# Substitutions in a minibinder against a DUF1203 protein

The target is a DUF1203 domain-containing protein from Roseobacteraceae.

Target sequence: MRYQFEAMPSTVAHWHRKNRLDKLGNRILHVHDGGTYPCRHCLKEAGKKDGALLFSYRLPLPDSVYAQPTAVFLCKGECTGYTGGQSVPEIVGNRFVALRAFRAKGLMDYAMNTLSDGKGVGDEVERILQNNEIAFINVHTALAGCMLCAVRRT

Starting binder sequence: MYKLYEAQLRNVPLDRKEKAYDRLEEEARSGAIPPVWEFESFDEAMKLINSMGELLGNADLTVSQDGNVYRAELYSERSGQRIAYLIIED

In silico complex, binder last:
């Protein structure tokens, strides 16, 4: 089966690098402390060179009671949006993750949810997407629950 | 109101590109995906897309229209990216 990992749209990344406030009115923070943070645009660890931006964002997912903004990091400097297709993104592969399965209208299918080591996440993605009722998967960090990216069939 | 949708096409073979646009339009109209942006005018939407093209190293832009639907595509030789934009006037 064919699928891809989906990141923050490039226009969203571009916009937040140009503005002081996010779309919810929060001040966009610049973190440049020598640490690394998971960028939601390129899906790589960011911040070592130019720092990272921190703001509230919701991926363009269906409106539902499960659709909420989350704190996201973004490379301060220009980065290329993720284009690796089925390749496991760096920020996913570096972490233990929760996979949240959703039907087409954005309702969660609790029975399909699972935890996974990030490096092996592809096996769980394929298992979940074999169920044709599942329209997309949200990938979250297992402990803090921060959303990293989505997965959709192509 | 002009609703803007964005999708990465780099991993879509060129012979399947038209189908990818058709799927994006179907998902947009059905509400399976919400718009990334909403604008009061087409010019505002194109200003953002052109700004993105400049950022990508003066990416090639193509635009077409069929009724109330606009398809705009940026292709960047520098990064190899091909980004689809769908603008729907409602």
């Amino acid at each position: 089966m064919r699928y891809q990992f989906e990141a923050m749209p490039s226009t969203v990344a571009h916009w937040h690098r140009k503005n002081r406030l996010d779309k919810l009115g929060n001040r966009i923070l610049h973190v440049h402390d020598g640490g690394t943070y998971p960028c939601r645009h390129c899906l790589k660890e960011a911040g070592k060179k130019d720092g990272a931006l921190l703001f509230s964002y919701r991926l363009p997912l269906p409106d539902s009671v499960y659709a909420q903004p989350t704190a996201v990091f973004l490379c301060k400097g220009e980065c290329t949006g993720y284009t690796g297709g089925q390749s496991v993104p760096e920020i996913v592969g570096n972490r233990f993750v929760a996979l949240r399965a959703f039907r087409a209208k954005g309702l969660m299918d609790y029975a399909m949810n699972t935890l996974s080591d990030g490096k092996g996440v592809g096996d769980e993605v394929e298992r979940i997407l074999q169920n044709n009722e599942i329209a997309f998967i949200n990938v979250h960090t297992a402990l803090a629950g921060c959303m990293l990216c989505a997965v959709r069939r192509t | 109101m002009y609703k803007l949708y964005e999708a990465q096409l780099r991993n879509v073979p060129l012979d399947r590109k038209e189908k990818a646009y058709d799927r994006l339009e179907e998902e947009a109209r059905s509400g399976a995906i919400p718009p990334v942006w909403e604008f009061e005018s087409f010019d505002e939407a194109m200003k953002l897309i052109n700004s993105m093209g400049e950022l990508l190293g003066n990416a090639d832009l193509t635009v077409s229209q069929d009724g109330n639907v606009y398809r705009a595509e940026l292709y960047s030789e520098r990064s190899g990216q091909r980004i689809a934009y769908l603008i729907i006037e409602d």

All structures and outcomes here come from comparing computed models, and none has been measured.

## L55R

Binder L55, in helix 2, rests against target H14 and E78. Binding-wise, the L55R variant is predicted to be improved, and it becomes the running best. Arginine keeps both neighbours, and its positive charge probably suits the acidic E78.

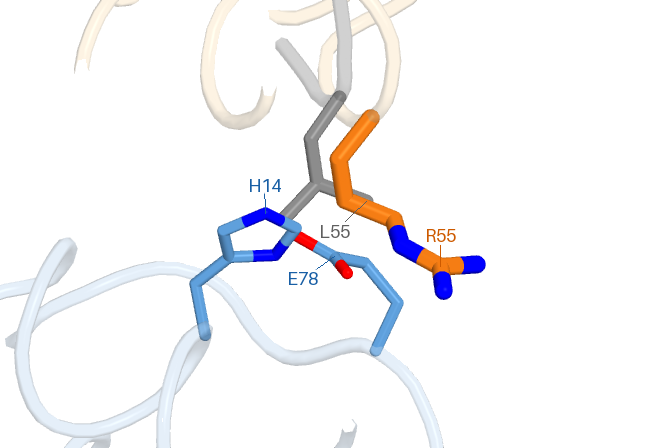
L55R beside target H14 and E78, with the old side chain gray, the new one orange and target residues blue. Only one of the repeated predictions is pictured each time, with dashes for its possible hydrogen bonds; the discussion ignores those that don't recur across predictions.

## E6F+R10M+Y85D

Binder E6, in strand 1, touches target P9 and hydrogen-bonds to the S10 and T11 backbone and the T11 side chain. The binder's loop residue R10 grazes target T80 and T83, and its Y85, in strand 5, meets target T11. Here the substitutions sharply lower predicted binding. The binder cannot be placed reliably, perhaps because phenylalanine cannot make glutamate's hydrogen bonds, though any of the three could contribute.

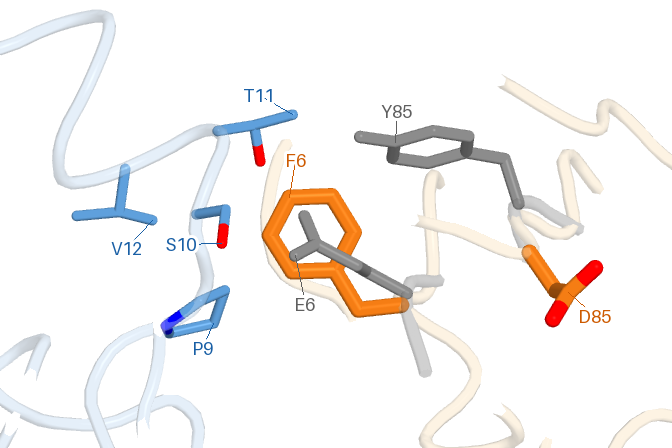
E6F and Y85D overlaid on the earlier pose, near target P9 through V12.

## I33L+P35K+I83R

Binder loop residues I33 and P35 skim target R152 and P60 respectively, while I83, in binder strand 5, skims target S10. With these substitutions installed, the binder is expected to prove far inferior. No dependable pose emerges, and such faint original contacts do not explain why.

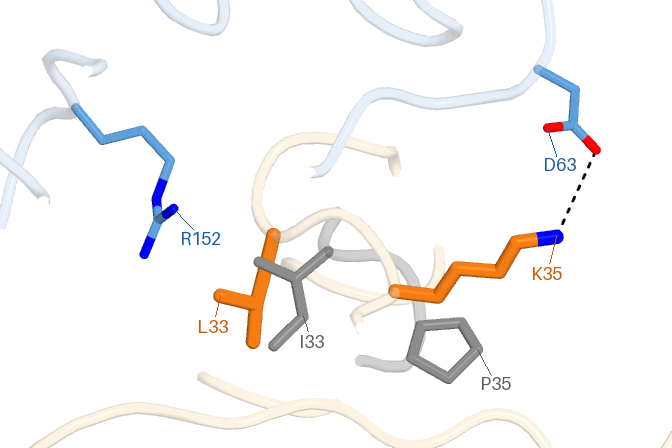
P35K and I33L with target D63 and R152.

## R10F

Binder R10, lightly touching target T80 and T83, now changes alone. Binding-wise, the R10F variant is predicted to be severely impaired. Its placement is uncertain. The contacts offer little explanation, but this loop may prefer a flexible, charged side chain.

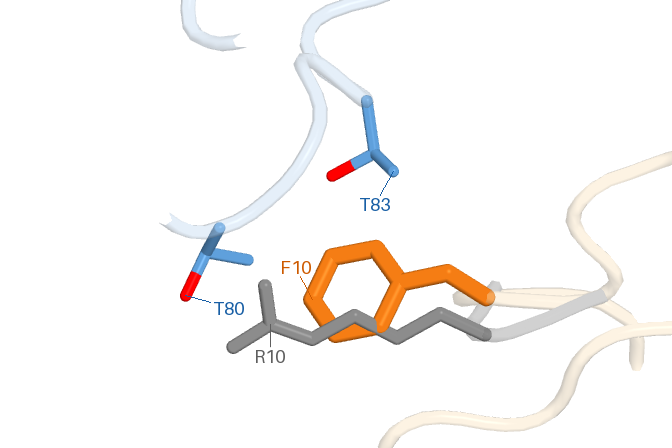
R10F overlaid on the earlier pose, near target T80 and T83.

## I83Y

Binder I83 only just reaches target S10. Here I83Y keeps predicted binding about steady and is not carried forward. Tyrosine sits more fully against S10, and binder Q8, R10 and S51 gain contacts, while binder R23 leaves target T154. Added contact need not mean a better design.

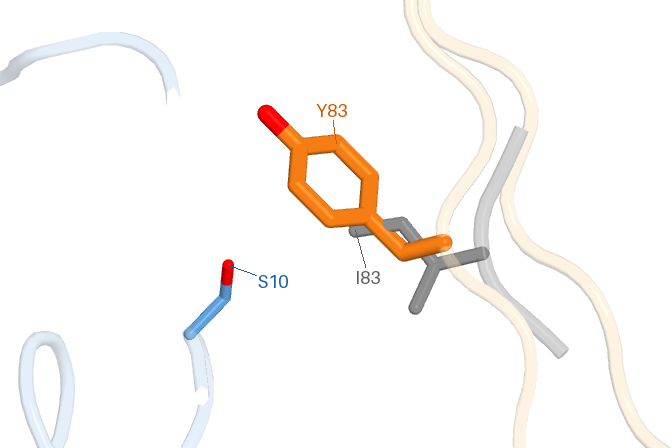
I83Y beside target S10.

## E6L+P34N+Q81N

Binder E6 hydrogen-bonds to target S10 and T11. The binder's loop residue P34 lies against target P60 and L61, and its Q81, in strand 5, against target T80. With these substitutions installed, the binder is modelled as far inferior. It has no trustworthy pose. Leucine cannot replace glutamate's hydrogen bonds, but its effect is not isolated.

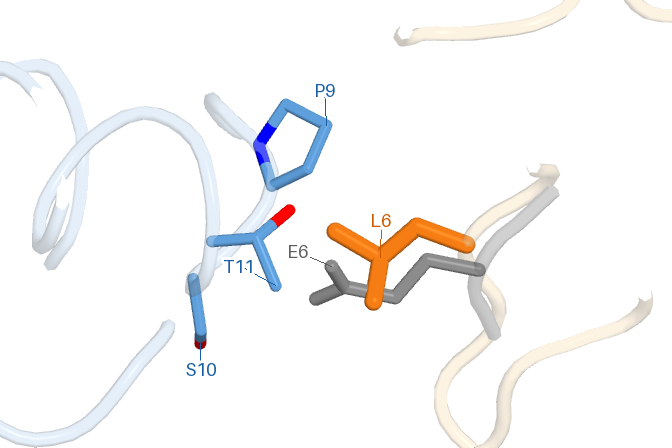
E6L overlaid on the earlier pose, near target P9, S10 and T11.

## W37D+S51Q+R55Y

Binder W37, in strand 2, hydrogen-bonds to target T11 and covers T11, V12, W15 and K23. In binder helix 2, S51 hydrogen-bonds to target H14 and K18, and R55 contacts target H14 and E78. Binding-wise, this variant is predicted to be greatly impaired. The pose shifts, with D37 and Y55 making only glancing contact and Q51 none that persists. Losing the broad tryptophan ring is one plausible cause.

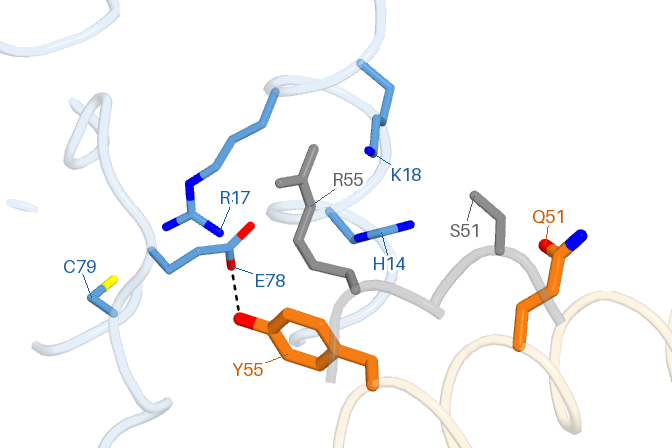
R55Y and S51Q near target H14, R17, K18 and E78.

## E6N

Binder E6 bonds to the backbone of target S10 and T11, where a helix begins. Here E6N alone greatly lowers predicted binding. No reliable pose remains. A helix's first turn exposes backbone NH groups and favors nearby negative charge, so asparagine probably lacks both the reach and the charge required.

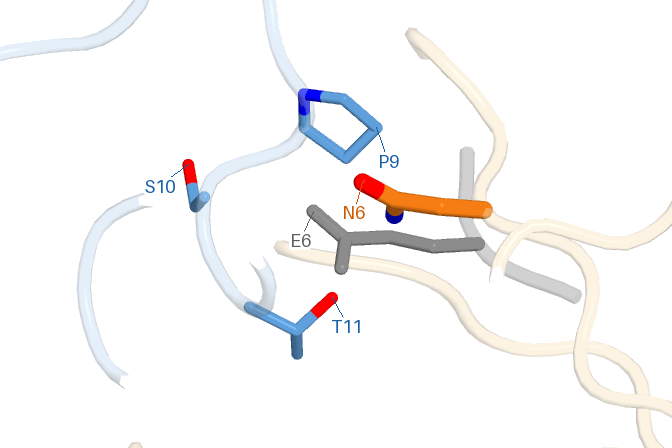
E6N beside target P9, S10 and T11.

## W37D+S51G+R55Y

Binder W37, S51 and R55 together engage the target helix from T11 to K18, plus K23 and E78. With this combination installed, the binder is expected to prove far inferior. Y55 keeps target H14 and E78 and hydrogen-bonds to R17, but binder D37 and G51 hold no lasting contact. The new bond apparently cannot offset those losses.

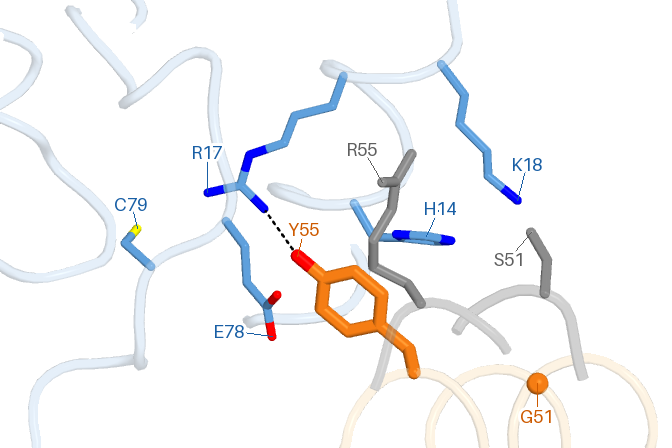
R55Y and S51G near target H14, R17, K18 and E78.

## N11Q+P34I+I83Y

Binder loop residue N11 hydrogen-bonds to the backbone of target T83. Binder P34 meets target P60 and L61, and binder I83 grazes target S10. Binding-wise, this variant is predicted to be improved, and it becomes the running best.

Q11 loses its predecessor's bond and Y83 settles against target S10. I34 keeps proline's neighbours and adds a backbone-to-backbone hydrogen bond with target P60. Proline lacks a backbone NH, so supplying one may explain the gain, although P34I is not tested alone.

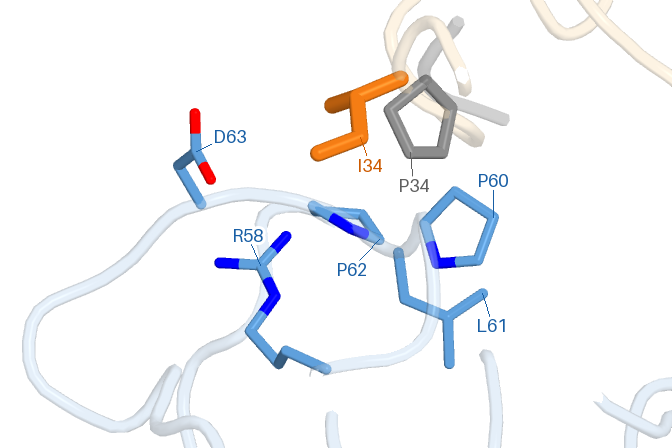
P34I beside the target loop around P60, L61 and P62.

## E27K+A32M+V36E

Binder E27, in helix 1, forms a salt bridge with target R152. The binder's loop residue A32 skims target P62, and its V36, in strand 2, nestles against target P9 and P60. Here the substitutions sharply lower predicted binding. The salt bridge disappears, binder E36 loses target P60, and binder I34 and E6 lose bonds to target P60 and T11, despite new bonds elsewhere. Charge reversal beside arginine and a carboxylate among prolines may both hurt.

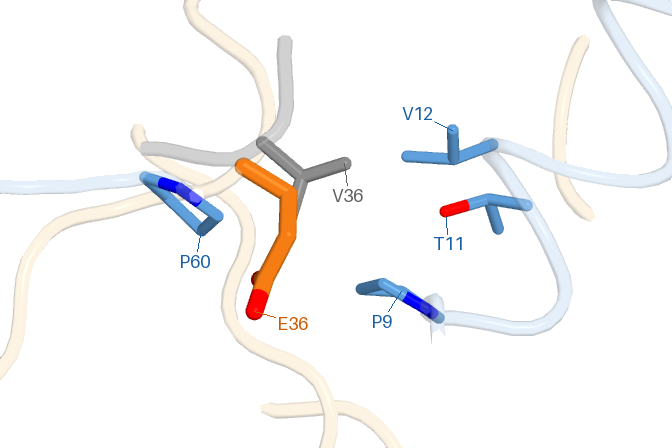
V36E near target P9, T11, V12 and P60.

## Q8N+R10K

Binder Q8, in strand 1, brushes the target's E6, A7 and Y82, while binder R10 leans on target T83. With Q8N+R10K installed, the binder is expected to prove far superior, and it becomes the running best. N8 now lies against target T83, K10 only grazes it, and binder Y83 gains a hydrogen bond to target S10. The smaller side chains may allow a better fit, but their contributions cannot be separated.

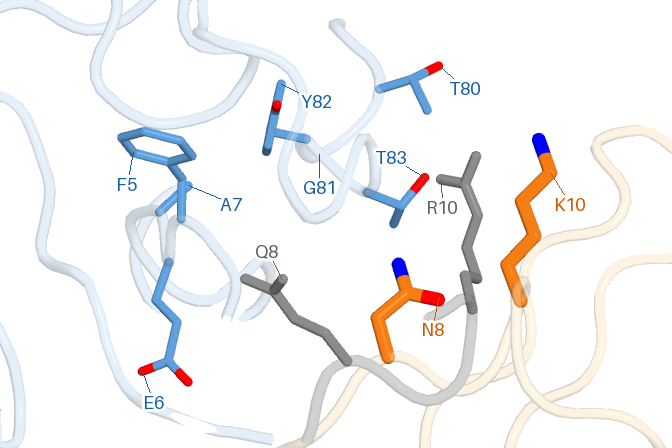
Q8N and R10K near target E6, A7, Y82 and T83.

## Q11D+I33Q

Binder Q11 now contacts target T83, and binder I33 skims target P60 and R152. Binding-wise, this variant is predicted to be impaired. Yet D11 adds a hydrogen bond to target T83, binder K10 reaches target T80, and binder Q33 stays peripheral. These contacts do not explain the decline.

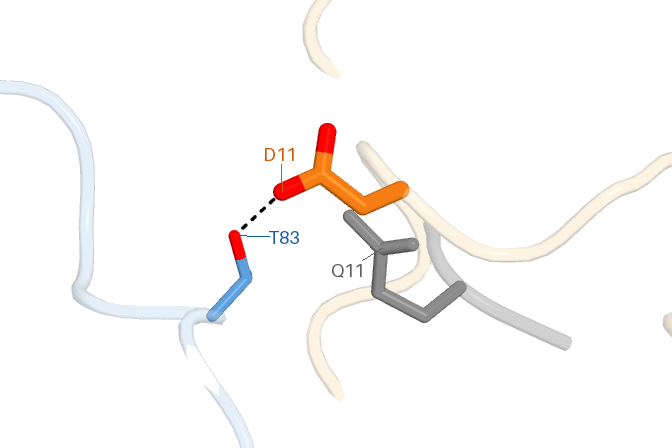
Q11D beside target T83.

## N8L+L48G+Y83K

Binder N8 meets target T83, binder L48 in helix 2 meets target T11, and binder Y83 hydrogen-bonds to target S10. Here the substitutions greatly lower predicted binding. The pose becomes uncertain. Glycine removes a nonpolar side chain and may loosen the helix, though the other changes could matter as much.

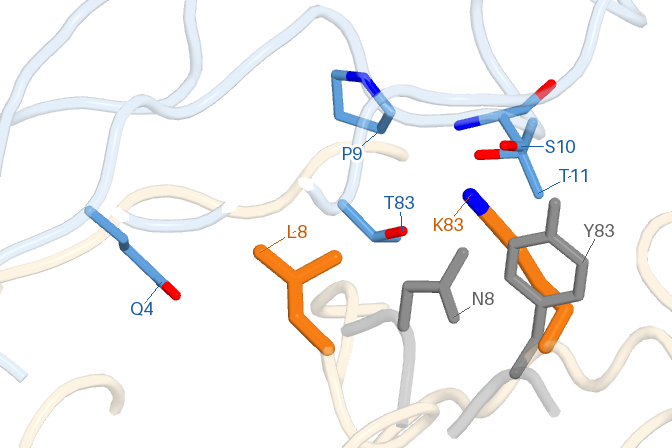
Y83K and N8L overlaid on the earlier pose, near target S10, T11 and T83.

## R23E+E27L+R55Y

Binder R23, in helix 1, hydrogen-bonds to the backbone of target R153 and touches T154. Binder E27 and R55 form salt bridges with target R152 and E78. With these substitutions installed, the binder is modelled as far inferior. E23 and L27 disengage, while Y55 trades the salt bridge for a hydrogen bond to target R17. Lost charge pairing is a likely contributor.

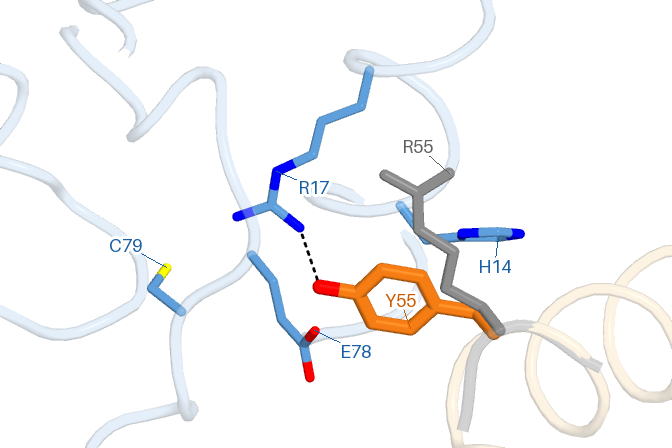
R55Y near target H14, R17 and E78.

## V36T

Binder V36 sits against target P9 and P60. Binding-wise, the V36T variant is predicted to be severely impaired. Threonine retains only P9, and binder I34 loses its backbone bond to target P60. Since threonine is nearly valine's shape, polarity is the likely problem, consistent with the same losses in the variant containing V36E.

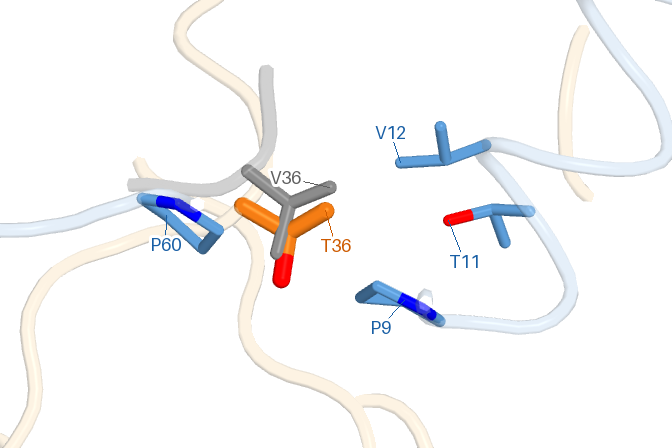
V36T near target P9, T11, V12 and P60.

## E6K+I34Y+Y83D

Binder E6 and Y83 hydrogen-bond to the start of the target helix, while binder I34 holds target P60 and L61. Here the substitutions sharply lower predicted binding. No credible pose is found. Lysine's positive charge probably suits the helix start poorly, although all three changes remain suspects.

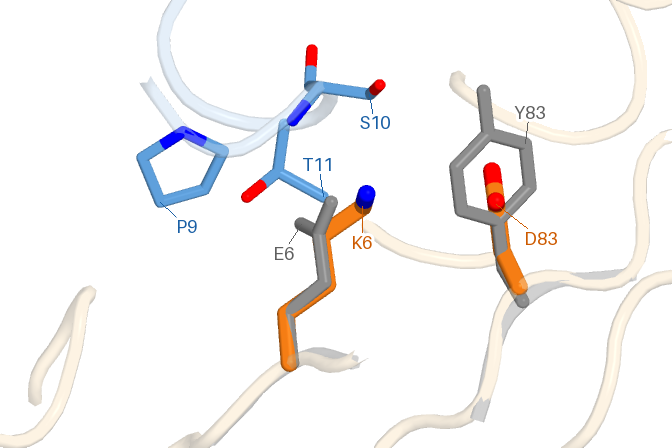
E6K and Y83D overlaid on the earlier pose, near target P9, S10 and T11.

## E6H

Binder E6 touches target P9 and hydrogen-bonds to S10 and T11. With E6H installed, the binder is expected to prove far inferior. Histidine keeps only P9, and binder W37 loses target T11, although binder Y85 gains a bond there. As with asparagine, polarity alone seems unable to replace glutamate's charge and geometry.

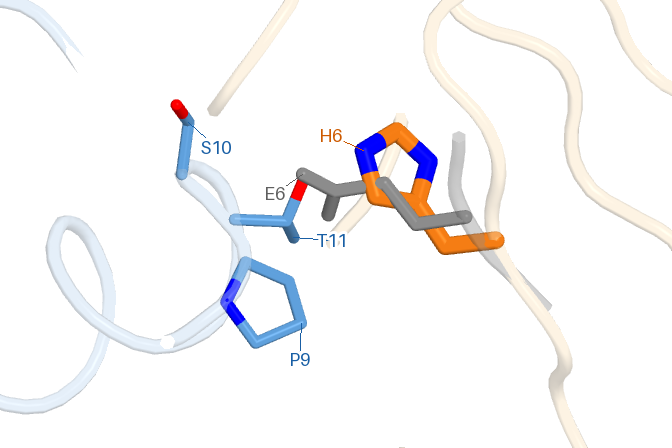
E6H beside target P9, S10 and T11.

## The overall best design

The overall best carries Q8N+R10K+N11Q+P34I+L55R+I83Y. It is predicted to bind far better than the start, with a confidently modelled interface.

Final sequence: MYKLYEANLKQVPLDRKEKAYDRLEEEARSGAIIPVWEFESFDEAMKLINSMGERLGNADLTVSQDGNVYRAELYSERSGQRYAYLIIED

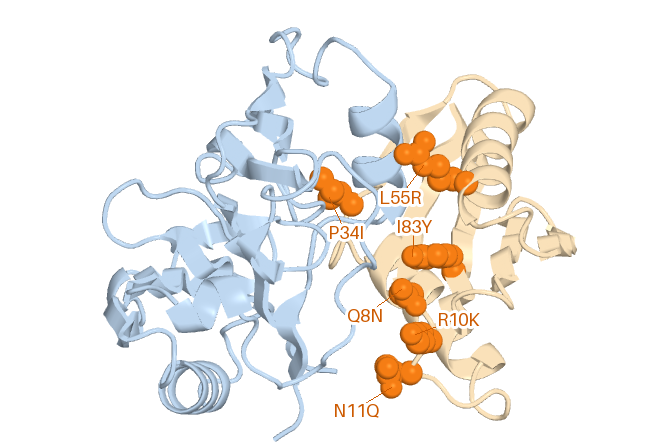
The final complex, with the target pale blue, the binder pale orange and side chains that differ from the start as orange spheres.

## What this target wants from a binder

The predictions most consistently favor glutamate at binder position 6, capping the target helix at S10 and T11. Every variant replacing it fares far worse. They also favor nonpolar valine at 36 against target P9 and P60, and probably a residue with a backbone NH, such as isoleucine, at 34.

Other preferences rest mainly on combined substitutions. Along the target helix, the favored binder has aromatic W37, nonpolar L48, and hydrogen-bonding S51 and Y83. Near target T83, it has the polar pair N8 and K10. Its charges complement the target's, with E27 facing target R152 and R55, a gain on its own, facing target E78. Binder R23 holds the target backbone at R153.

The predictions argue against polarity at binder position 36, phenylalanine at 10, and combinations that strip large nonpolar side chains or break salt bridges. An extra hydrogen bond elsewhere does not make up for such losses in these models.